Binder mutations at the surface of phage lysozyme

The target was phage lysozyme, with this sequence: MGNYDAAALKAELTRDEGRRSRIYVDTVGKVSGGIGRNLTDKGFRDNEIDLMYQNDIAETEAWLDRNLPWWRSLDPVRQRVMMNMAFNMQGKLLTFVNTLAAIKRGDYAAAADGMLASKWASQVGARATRLASMMRSGA

The starting design was a minibinder of 81 residues: MRRLSLRERLRRAMGLDDEGFEDFLEEFERTVPIEKLSREERVERLRRMAEVMPPEVVEILYEIMVKNDGPKSFEERLRRR

The predicted pose of the binder on its target:
């Protein structure tokens, strides 16, 4: 039958293209990665994007569970605010000392004010405004 | 051989790069400088932080904010080893 050996082909392409977890620029100026994937032209497919998102969410949840485990005790809306901020800034979320204290004690107006007063808020603009509104109102 | 400064220990415990740590210092100092607080006030501030921050971060903050006497700035305390 006409089917080629898939394992042999994978070995051959991995050898010829490399297996790169980091991006690089190829000889014609295209950003590439993985096993020879021209990311400039082909990008990522939806199922690849979904897998990366699943992995990134799991990492973000693990980080919050390790560093700010009380986040699980918040209402669902404010859990999403914590996840969104941690997804965006990871370890830098710990710099929000007074804001985090306000969140834990239930002073959500103070927490929202702290979020809006941060350098982060000036950097992300409307994202911070929306997240601060969610923190303040629970909606 | 050389002991890490309190600054470097805190930065590592928080998982921050140098830029992130400078952002933290700006945020922390913007509220109330600890050199203006009594020892009792620094203890109370630390207790409130201990309710929300990871234990290893809190231990280092205790060394910075409470363990030493005198009215020294947060920056001066960070340089200790």
């Amino acid at each position: 039958m006409g089917n080629y050996d898939a394992a042999a082909l994978k070995a051959e392409l991995t050898r010829d293209e490399g297996r790169r977890s980091r991006i690089y620029v190829d000889t014609v100026g295209k950003v590439s990665g993985g096993i020879g994937r021209n990311l400039t032209d082909k990008g990522f497919r939806d199922n690849e994007i979904d897998l990366m998102y699943q992995n990134d969410i799991a990492e973000t949840e693990a980080w919050l569970d390790r560093n700010l485990p009380w986040w699980r005790s918040l209402d669902p809306v404010r859990q999403r605010v914590m996840m969104n901020m941690a997804f965006n800034m990871q370890g830098k979320l710990l710099t929000f000392v007074n804001t985090l204290a306000a969140i834990k004690r239930g002073d959500y107006a103070a927490a929202a004010d702290g979020m809006l007063a941060s350098k982060w808020a000036s950097q992300v603009g409307a994202r911070a405004t929306r997240l601060a509104s969610m923190m303040r109102s629970g909606a | 051989m050389r002991r890490l400064s309190l600054r470097e220990r805190l930065r590592r415990a928080m998982g921050l790069d140098d830029e992130g740590f400078e952002d933290f210092l700006e945020e922390f100092e913007r509220t109330v400088p600890i050199e203006k607080l009594s020892r009792e006030e620094r203890v109370e501030r630390l207790r409130r932080m201990a309710e929300v921050m990871p234990p290893e971060v809190v231990e280092i903050l205790y060394e910075i904010m409470v363990k030493n006497d005198g009215p020294k700035s947060f920056e001066e305390r960070l340089r200790r080893r």

All structures and binding outcomes described here were predicted by computer, not measured.

Round 1 combined V52W and M53L. The binder's Val52, in helix 3, lay against the target's Trp70, Leu100, Ala101 and Lys104 and made a backbone hydrogen bond to Trp70. Met53, in the following loop, touched the target's Leu94 and Val97. The pair probably impaired binding. The variant could not be placed reliably on the target, so its contacts were unknown. Tryptophan may have been too bulky and branched leucine less adaptable than methionine, but the effects could not be separated.

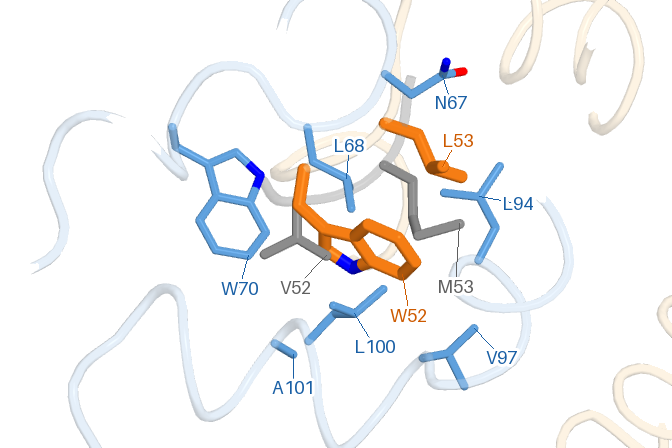
V52W and M53L near the target's Trp70, Leu94, Val97, Leu100 and Ala101, with old side chains gray, new ones orange and target residues blue. Here and below, any dashes link polar atoms that lie close in one sampled model; the description keeps to bonds found in a majority of the models.

Round 2 paired R30M with R48H. In the binder's helix 2, Arg30 only grazed the target's Ala117, while Arg48 in helix 3 sat near the target's Arg105, another positive charge. After these mutations, the binder was predicted to hold on more loosely than the running best, still the starting design. No dependable model of the complex emerged. Removing a repulsion might have been expected to help, so the old contacts did not explain the result.

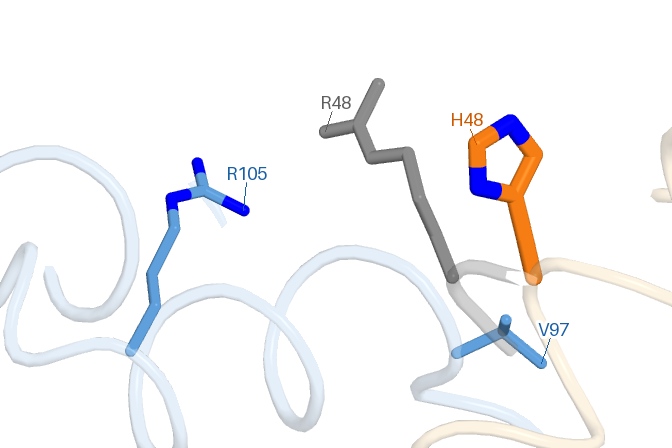
R48H beside the target's Val97 and Arg105.

Round 3 tested E51R in helix 3, where the binder's Glu51 made a backbone hydrogen bond to the target's Lys104. Relative to the running best, E51R made the predicted interaction weaker, and the binder's position became uncertain. A backbone bond does not require a particular side chain, so charge was the likelier cause: the mutation put a positive group near the target's Lys104 and Arg105.

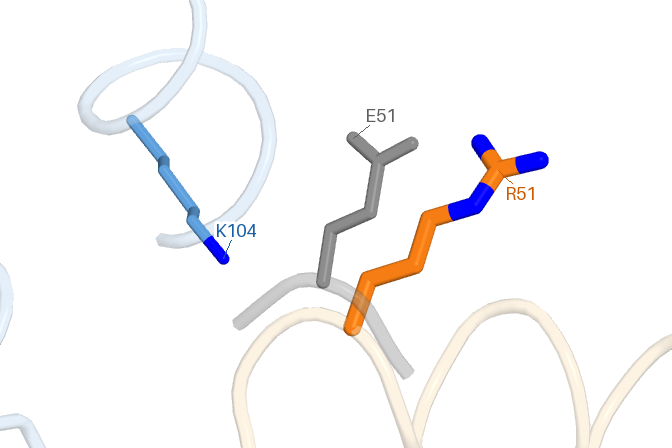
E51R beside the target's Lys104.

Round 4 introduced F24L in helix 2. The binder's Phe24 rested on the target's Thr95 and Val97. Given F24L, the binder was expected to bind worse, and no trustworthy arrangement was found for it. Leucine is also hydrophobic, but it is smaller and lacks the flat ring, so it may have covered this part of the target less well.

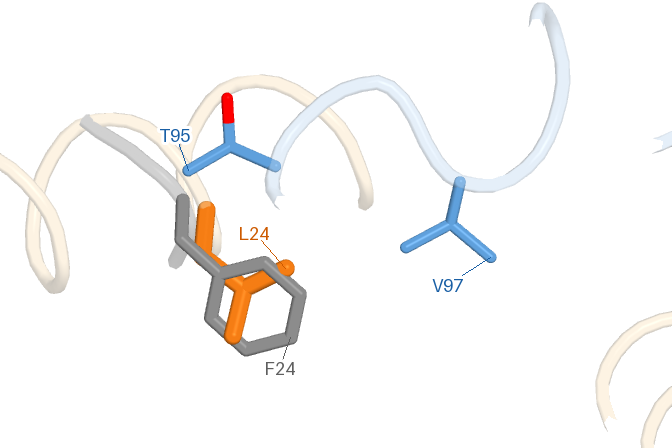
F24L with the target's Thr95 and Val97.

Round 5 took F24L together with V52H, altering the binder's contact with the target's Thr95 and Val97 as well as its contact with Trp70, Leu100, Ala101 and Lys104. The combination was predicted to be strongly unfavorable for binding, and its geometry remained unresolved. Since F24L alone had cost less, histidine apparently added to the loss, perhaps because a polar ring suited this largely nonpolar patch poorly.

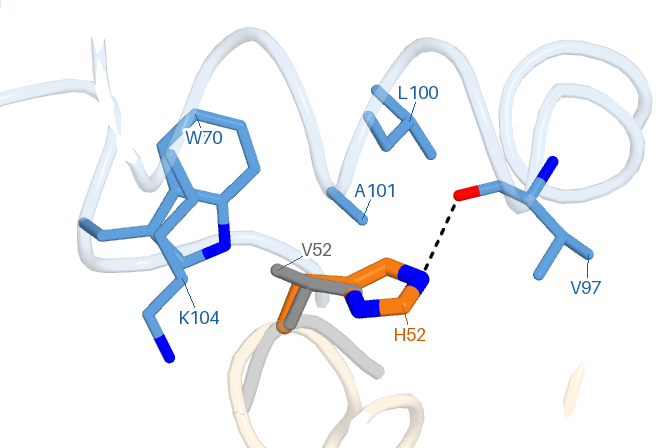
V52H among the target's Trp70, Val97, Leu100, Ala101 and Lys104.

Round 6 tried V52R by itself, replacing the binder's valine against that same patch around the target's Trp70. With V52R, the complex was predicted to be much less stable, and it could not be modelled with confidence. Tryptophan, histidine and arginine are all larger than valine and all carry polar nitrogen, which suggested that the site preferred a compact, nonpolar residue. Arginine would also have brought positive charge toward the target's Lys104.

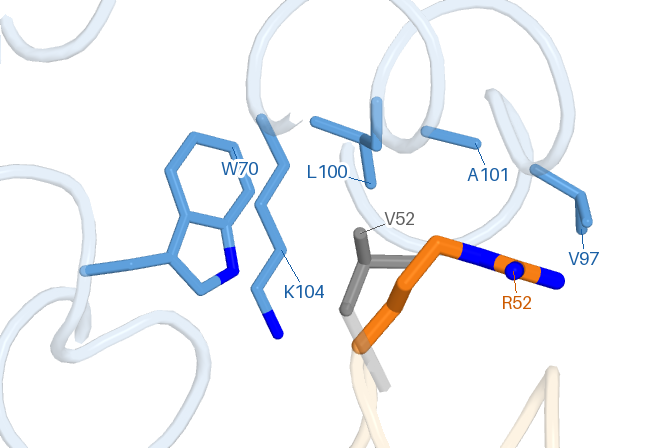
V52R among the target's Trp70, Val97, Leu100, Ala101 and Lys104.

Round 7 made D23N in helix 2, where the binder's Asp23 formed a salt bridge with the target's Lys119. D23N probably impaired binding, and it left the binder without a well-defined placement. Asparagine keeps roughly the shape of aspartate but drops its charge, so electrostatic attraction likely helped to hold the starting arrangement.

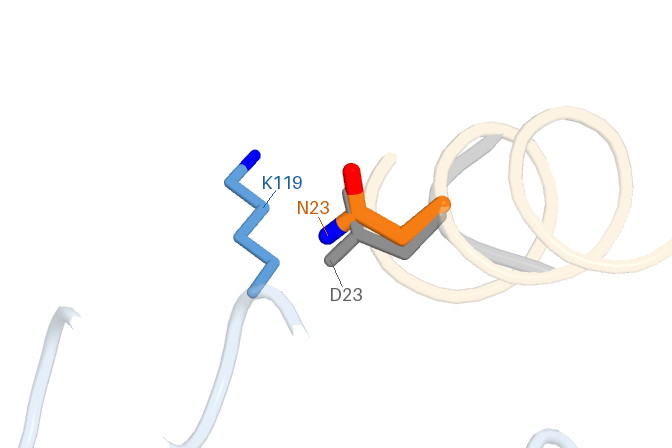
D23N, laid onto the earlier design's pose, with the target's Lys119.

Round 8 combined R48E and P54S. The binder's Arg48 lay near the like charge of the target's Arg105, and Pro54, in the loop after helix 3, touched the target's Asn67 and Leu94. After these mutations, the binder was predicted to hold on more tightly, and this variant became the running best. Glu48 only brushed the target's Val97 and Asn98, and Ser54 only brushed Arg66 and Asn67. The larger change was that the binder shifted on the target. In its helix 1, Ala13 gained a backbone hydrogen bond to the target's Arg66, and Met14 gained such bonds to Trp63 and Asn67. Meanwhile the binder's Leu16 left the target's Lys92 and Thr95, and the salt bridge from Asp23 to Lys119 disappeared. Relief of repulsion or a more flexible loop could have allowed the shift, but neither mutation was tested alone.

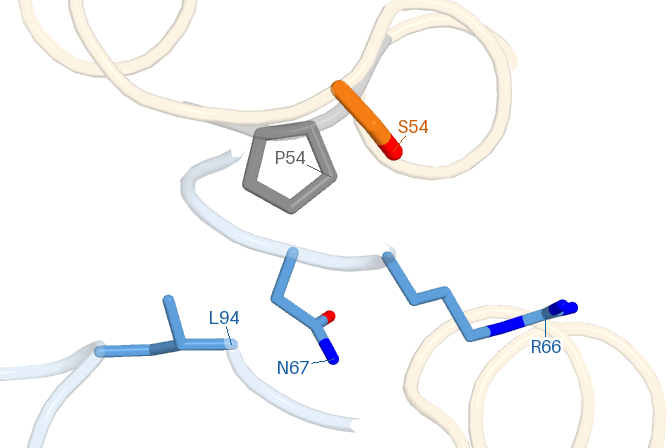
P54S near the target's Arg66, Asn67 and Leu94.

Round 9 tested E27N in helix 2. The binder's Glu27 now lay against the target's Lys92 and Thr95. Relative to the running best, E27N made the predicted interaction much weaker, and no reliable complex was obtained. Asparagine is shorter and neutral, so it may have lost both the reach needed for packing and a general attraction to the nearby lysine.

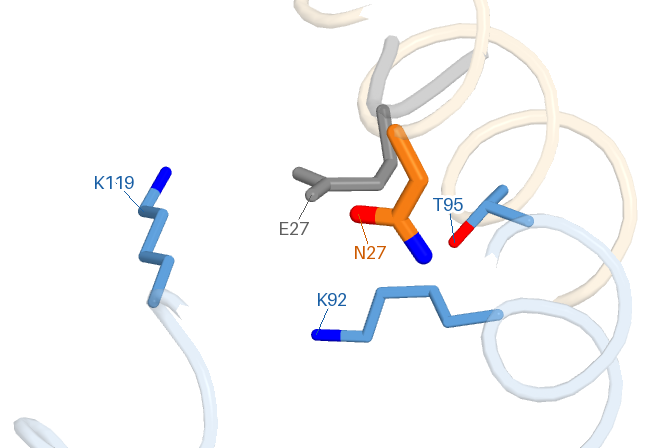
E27N, laid onto the earlier design's pose, with the target's Lys92, Thr95 and Lys119.

Round 10 introduced G20Q in helix 2, where the binder's Gly20 had no consistent contact with the target. Given G20Q, the binder was expected to bind far better, and the mutation was carried forward. Gln20 reached Gln90, in a target loop, resting against it and forming a hydrogen bond. The gain plausibly came from filling empty space with a compatible polar side chain. Glutamine also favors a helix more than glycine does, which may have steadied the binder.

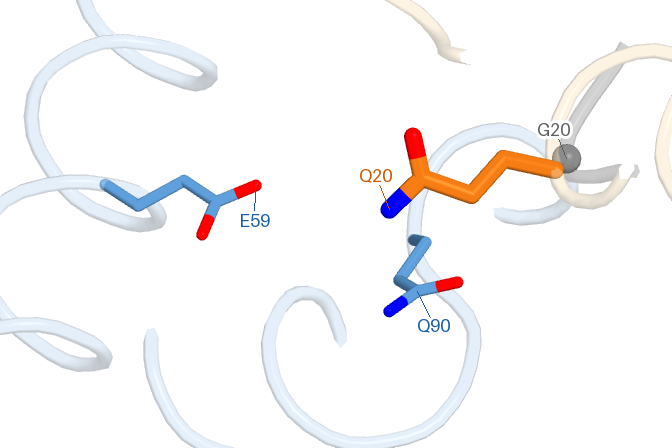
G20Q near the target's Glu59 and Gln90.

Round 11 tried F28K, also in helix 2. The binder's Phe28 touched the target's Thr95. F28K was predicted to be highly unfavorable for binding, and where the variant would sit was unclear. Lysine replaced a hydrophobic ring with a positive charge facing an already lysine-bearing surface. It might also have disturbed the packing between the binder's own helices.

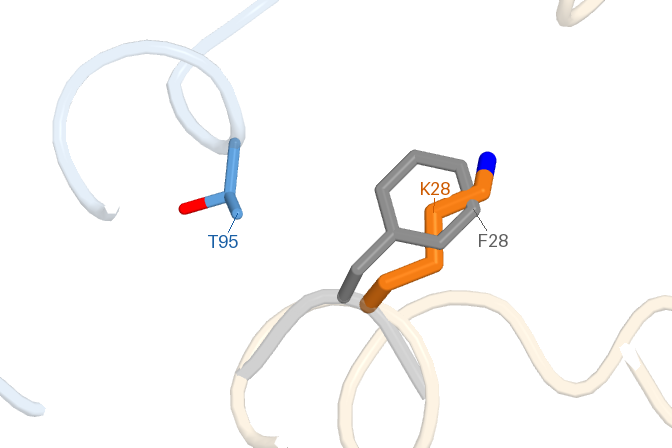
F28K, laid onto the earlier design's pose, with the target's Thr95.

Round 12 made I60V in helix 4, where the binder's Ile60 had no lasting contact with the target. With I60V, the complex was predicted to be about as stable as before, and the mutation was not kept. Val60 likewise stayed clear of the target, as suited a small change outside the interface. The hydrogen bond from the binder's Gln20 to the target's Gln90 did vanish, hinting that this bond was not the main source of the benefit from G20Q.

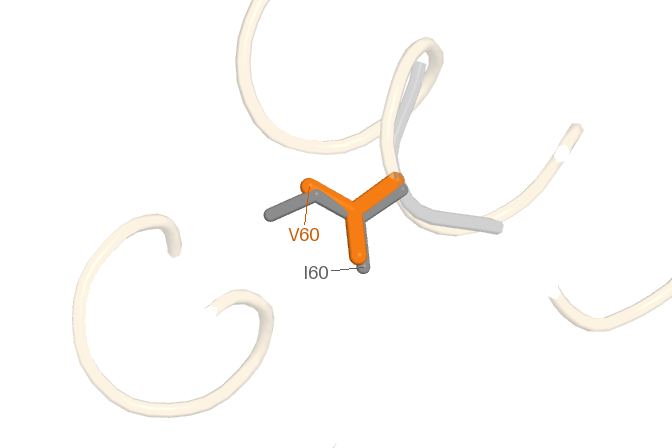
I60V, with no target residue close enough to be drawn.

Round 13 tested L16R in the loop after helix 1. Since the shift, the binder's Leu16 had nestled against the target's Trp63 and Gly91. L16R probably impaired binding severely. Arg16 made no stable contact, the binder's Asp17 came near the like charge of the target's Glu59, and the binder's Phe28 lost touch with Thr95. The nonpolar surface of Trp63 seemed to need a hydrophobic partner, and losing it may have unsettled the neighboring contacts.

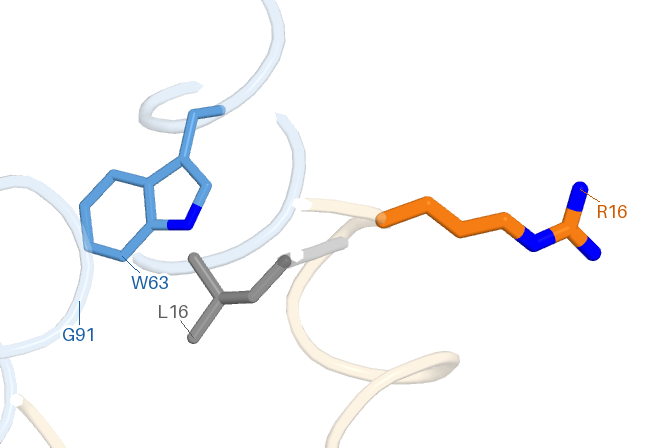
L16R near the target's Trp63 and Gly91.

Round 14 paired M49W with M53L. The binder's Met49, in helix 3, contacted the target's Val97, and Met53 contacted Leu94. After these mutations, the binder was predicted to hold on far more loosely than the running best, with no credible placement. Flexible methionines may have fitted this surface better than bulkier or branched replacements. M53L had now appeared in two losing pairs, but each included a new tryptophan, so its own effect remained unknown.

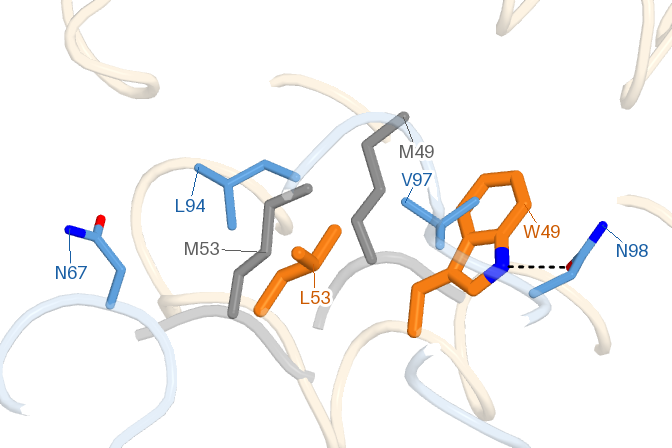
M49W and M53L near the target's Asn67, Leu94, Val97 and Asn98.

Round 15 introduced G15W in the loop after helix 1, where the binder's Gly15 made only glancing contact with the target's Trp63 and Arg66. Relative to the running best, G15W made the predicted interaction stronger, and it was carried forward. Trp15 lay against the target's Ala62 and Arg66. A broad aromatic ring can cover a small alanine and stack along an arginine. This likely outweighed the loss of the backbone hydrogen bond from the binder's Arg12 to Arg66 and of the contact between its Phe28 and Thr95.

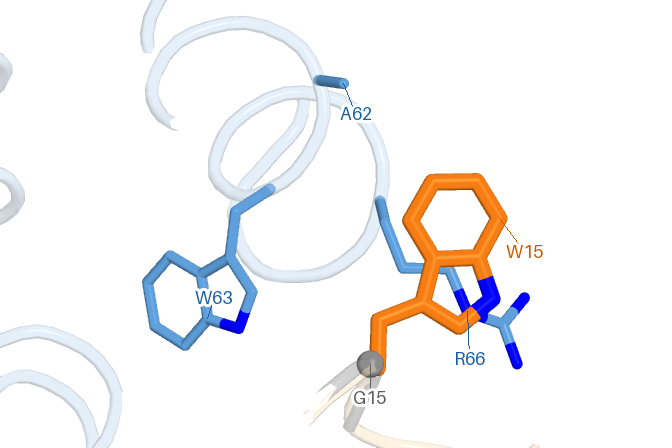
G15W with the target's Ala62, Trp63 and Arg66.

Round 16 tried R30E in helix 2. The binder's Arg30 now leaned against the target's Lys119 despite their like charges. Given R30E, the binder was expected to bind about the same, and the running best stood. Glu30 did form a salt bridge with Lys119. Possibly water screened these charges, or the new attraction merely offset the packing that arginine had supplied.

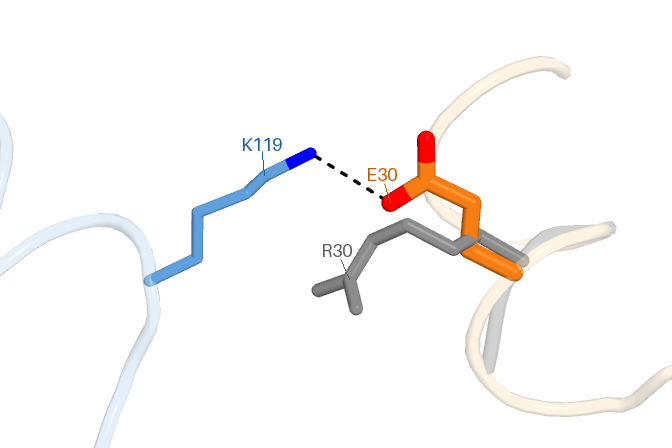
R30E beside the target's Lys119.

The best design overall carried G15W, G20Q, R48E and P54S. It was predicted to bind far better than the starting design, with a confidently modelled interface.

Its sequence was: MRRLSLRERLRRAMWLDDEQFEDFLEEFERTVPIEKLSREERVERLREMAEVMSPEVVEILYEIMVKNDGPKSFEERLRRR

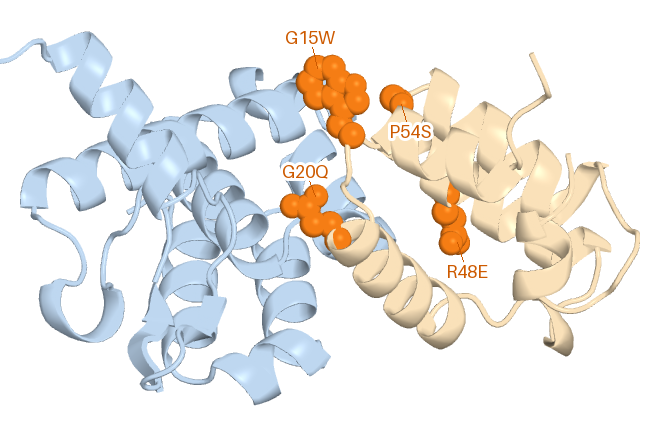
The whole final complex, with the target pale blue, the binder pale orange and side chains that differ from the start shown as orange spheres.

The predictions favored hydrophobic cover of a mostly helical face of the target. The binder supplied Leu16 at the target's Trp63 and Gly91, Phe24 at Gly91 and Thr95, Met14 and Met53 at Leu94, Met49 at Val97, and a compact Val52 at Trp70, Leu100 and Ala101. The clearest single gains came where binder glycines had left room, for an aromatic ring at position 15 against the target's Ala62 and Arg66, and for a polar glutamine at position 20 against Gln90.

Around this core, the favored design made backbone hydrogen bonds from its Ala13, Met14, Glu51 and Val52, and a salt bridge from its Glu56 to the target's Arg66. The predictions supported acidic residues at binder positions 23, 27 and 51, near the target's lysines, and Glu48 and Ser54 as a pair, although a salt bridge at position 30 added nothing evident. They argued against shrinking the binder's Phe24, crowding the sites of Met49 and Val52, and introducing positive charge at positions 16, 28, 51 or 52.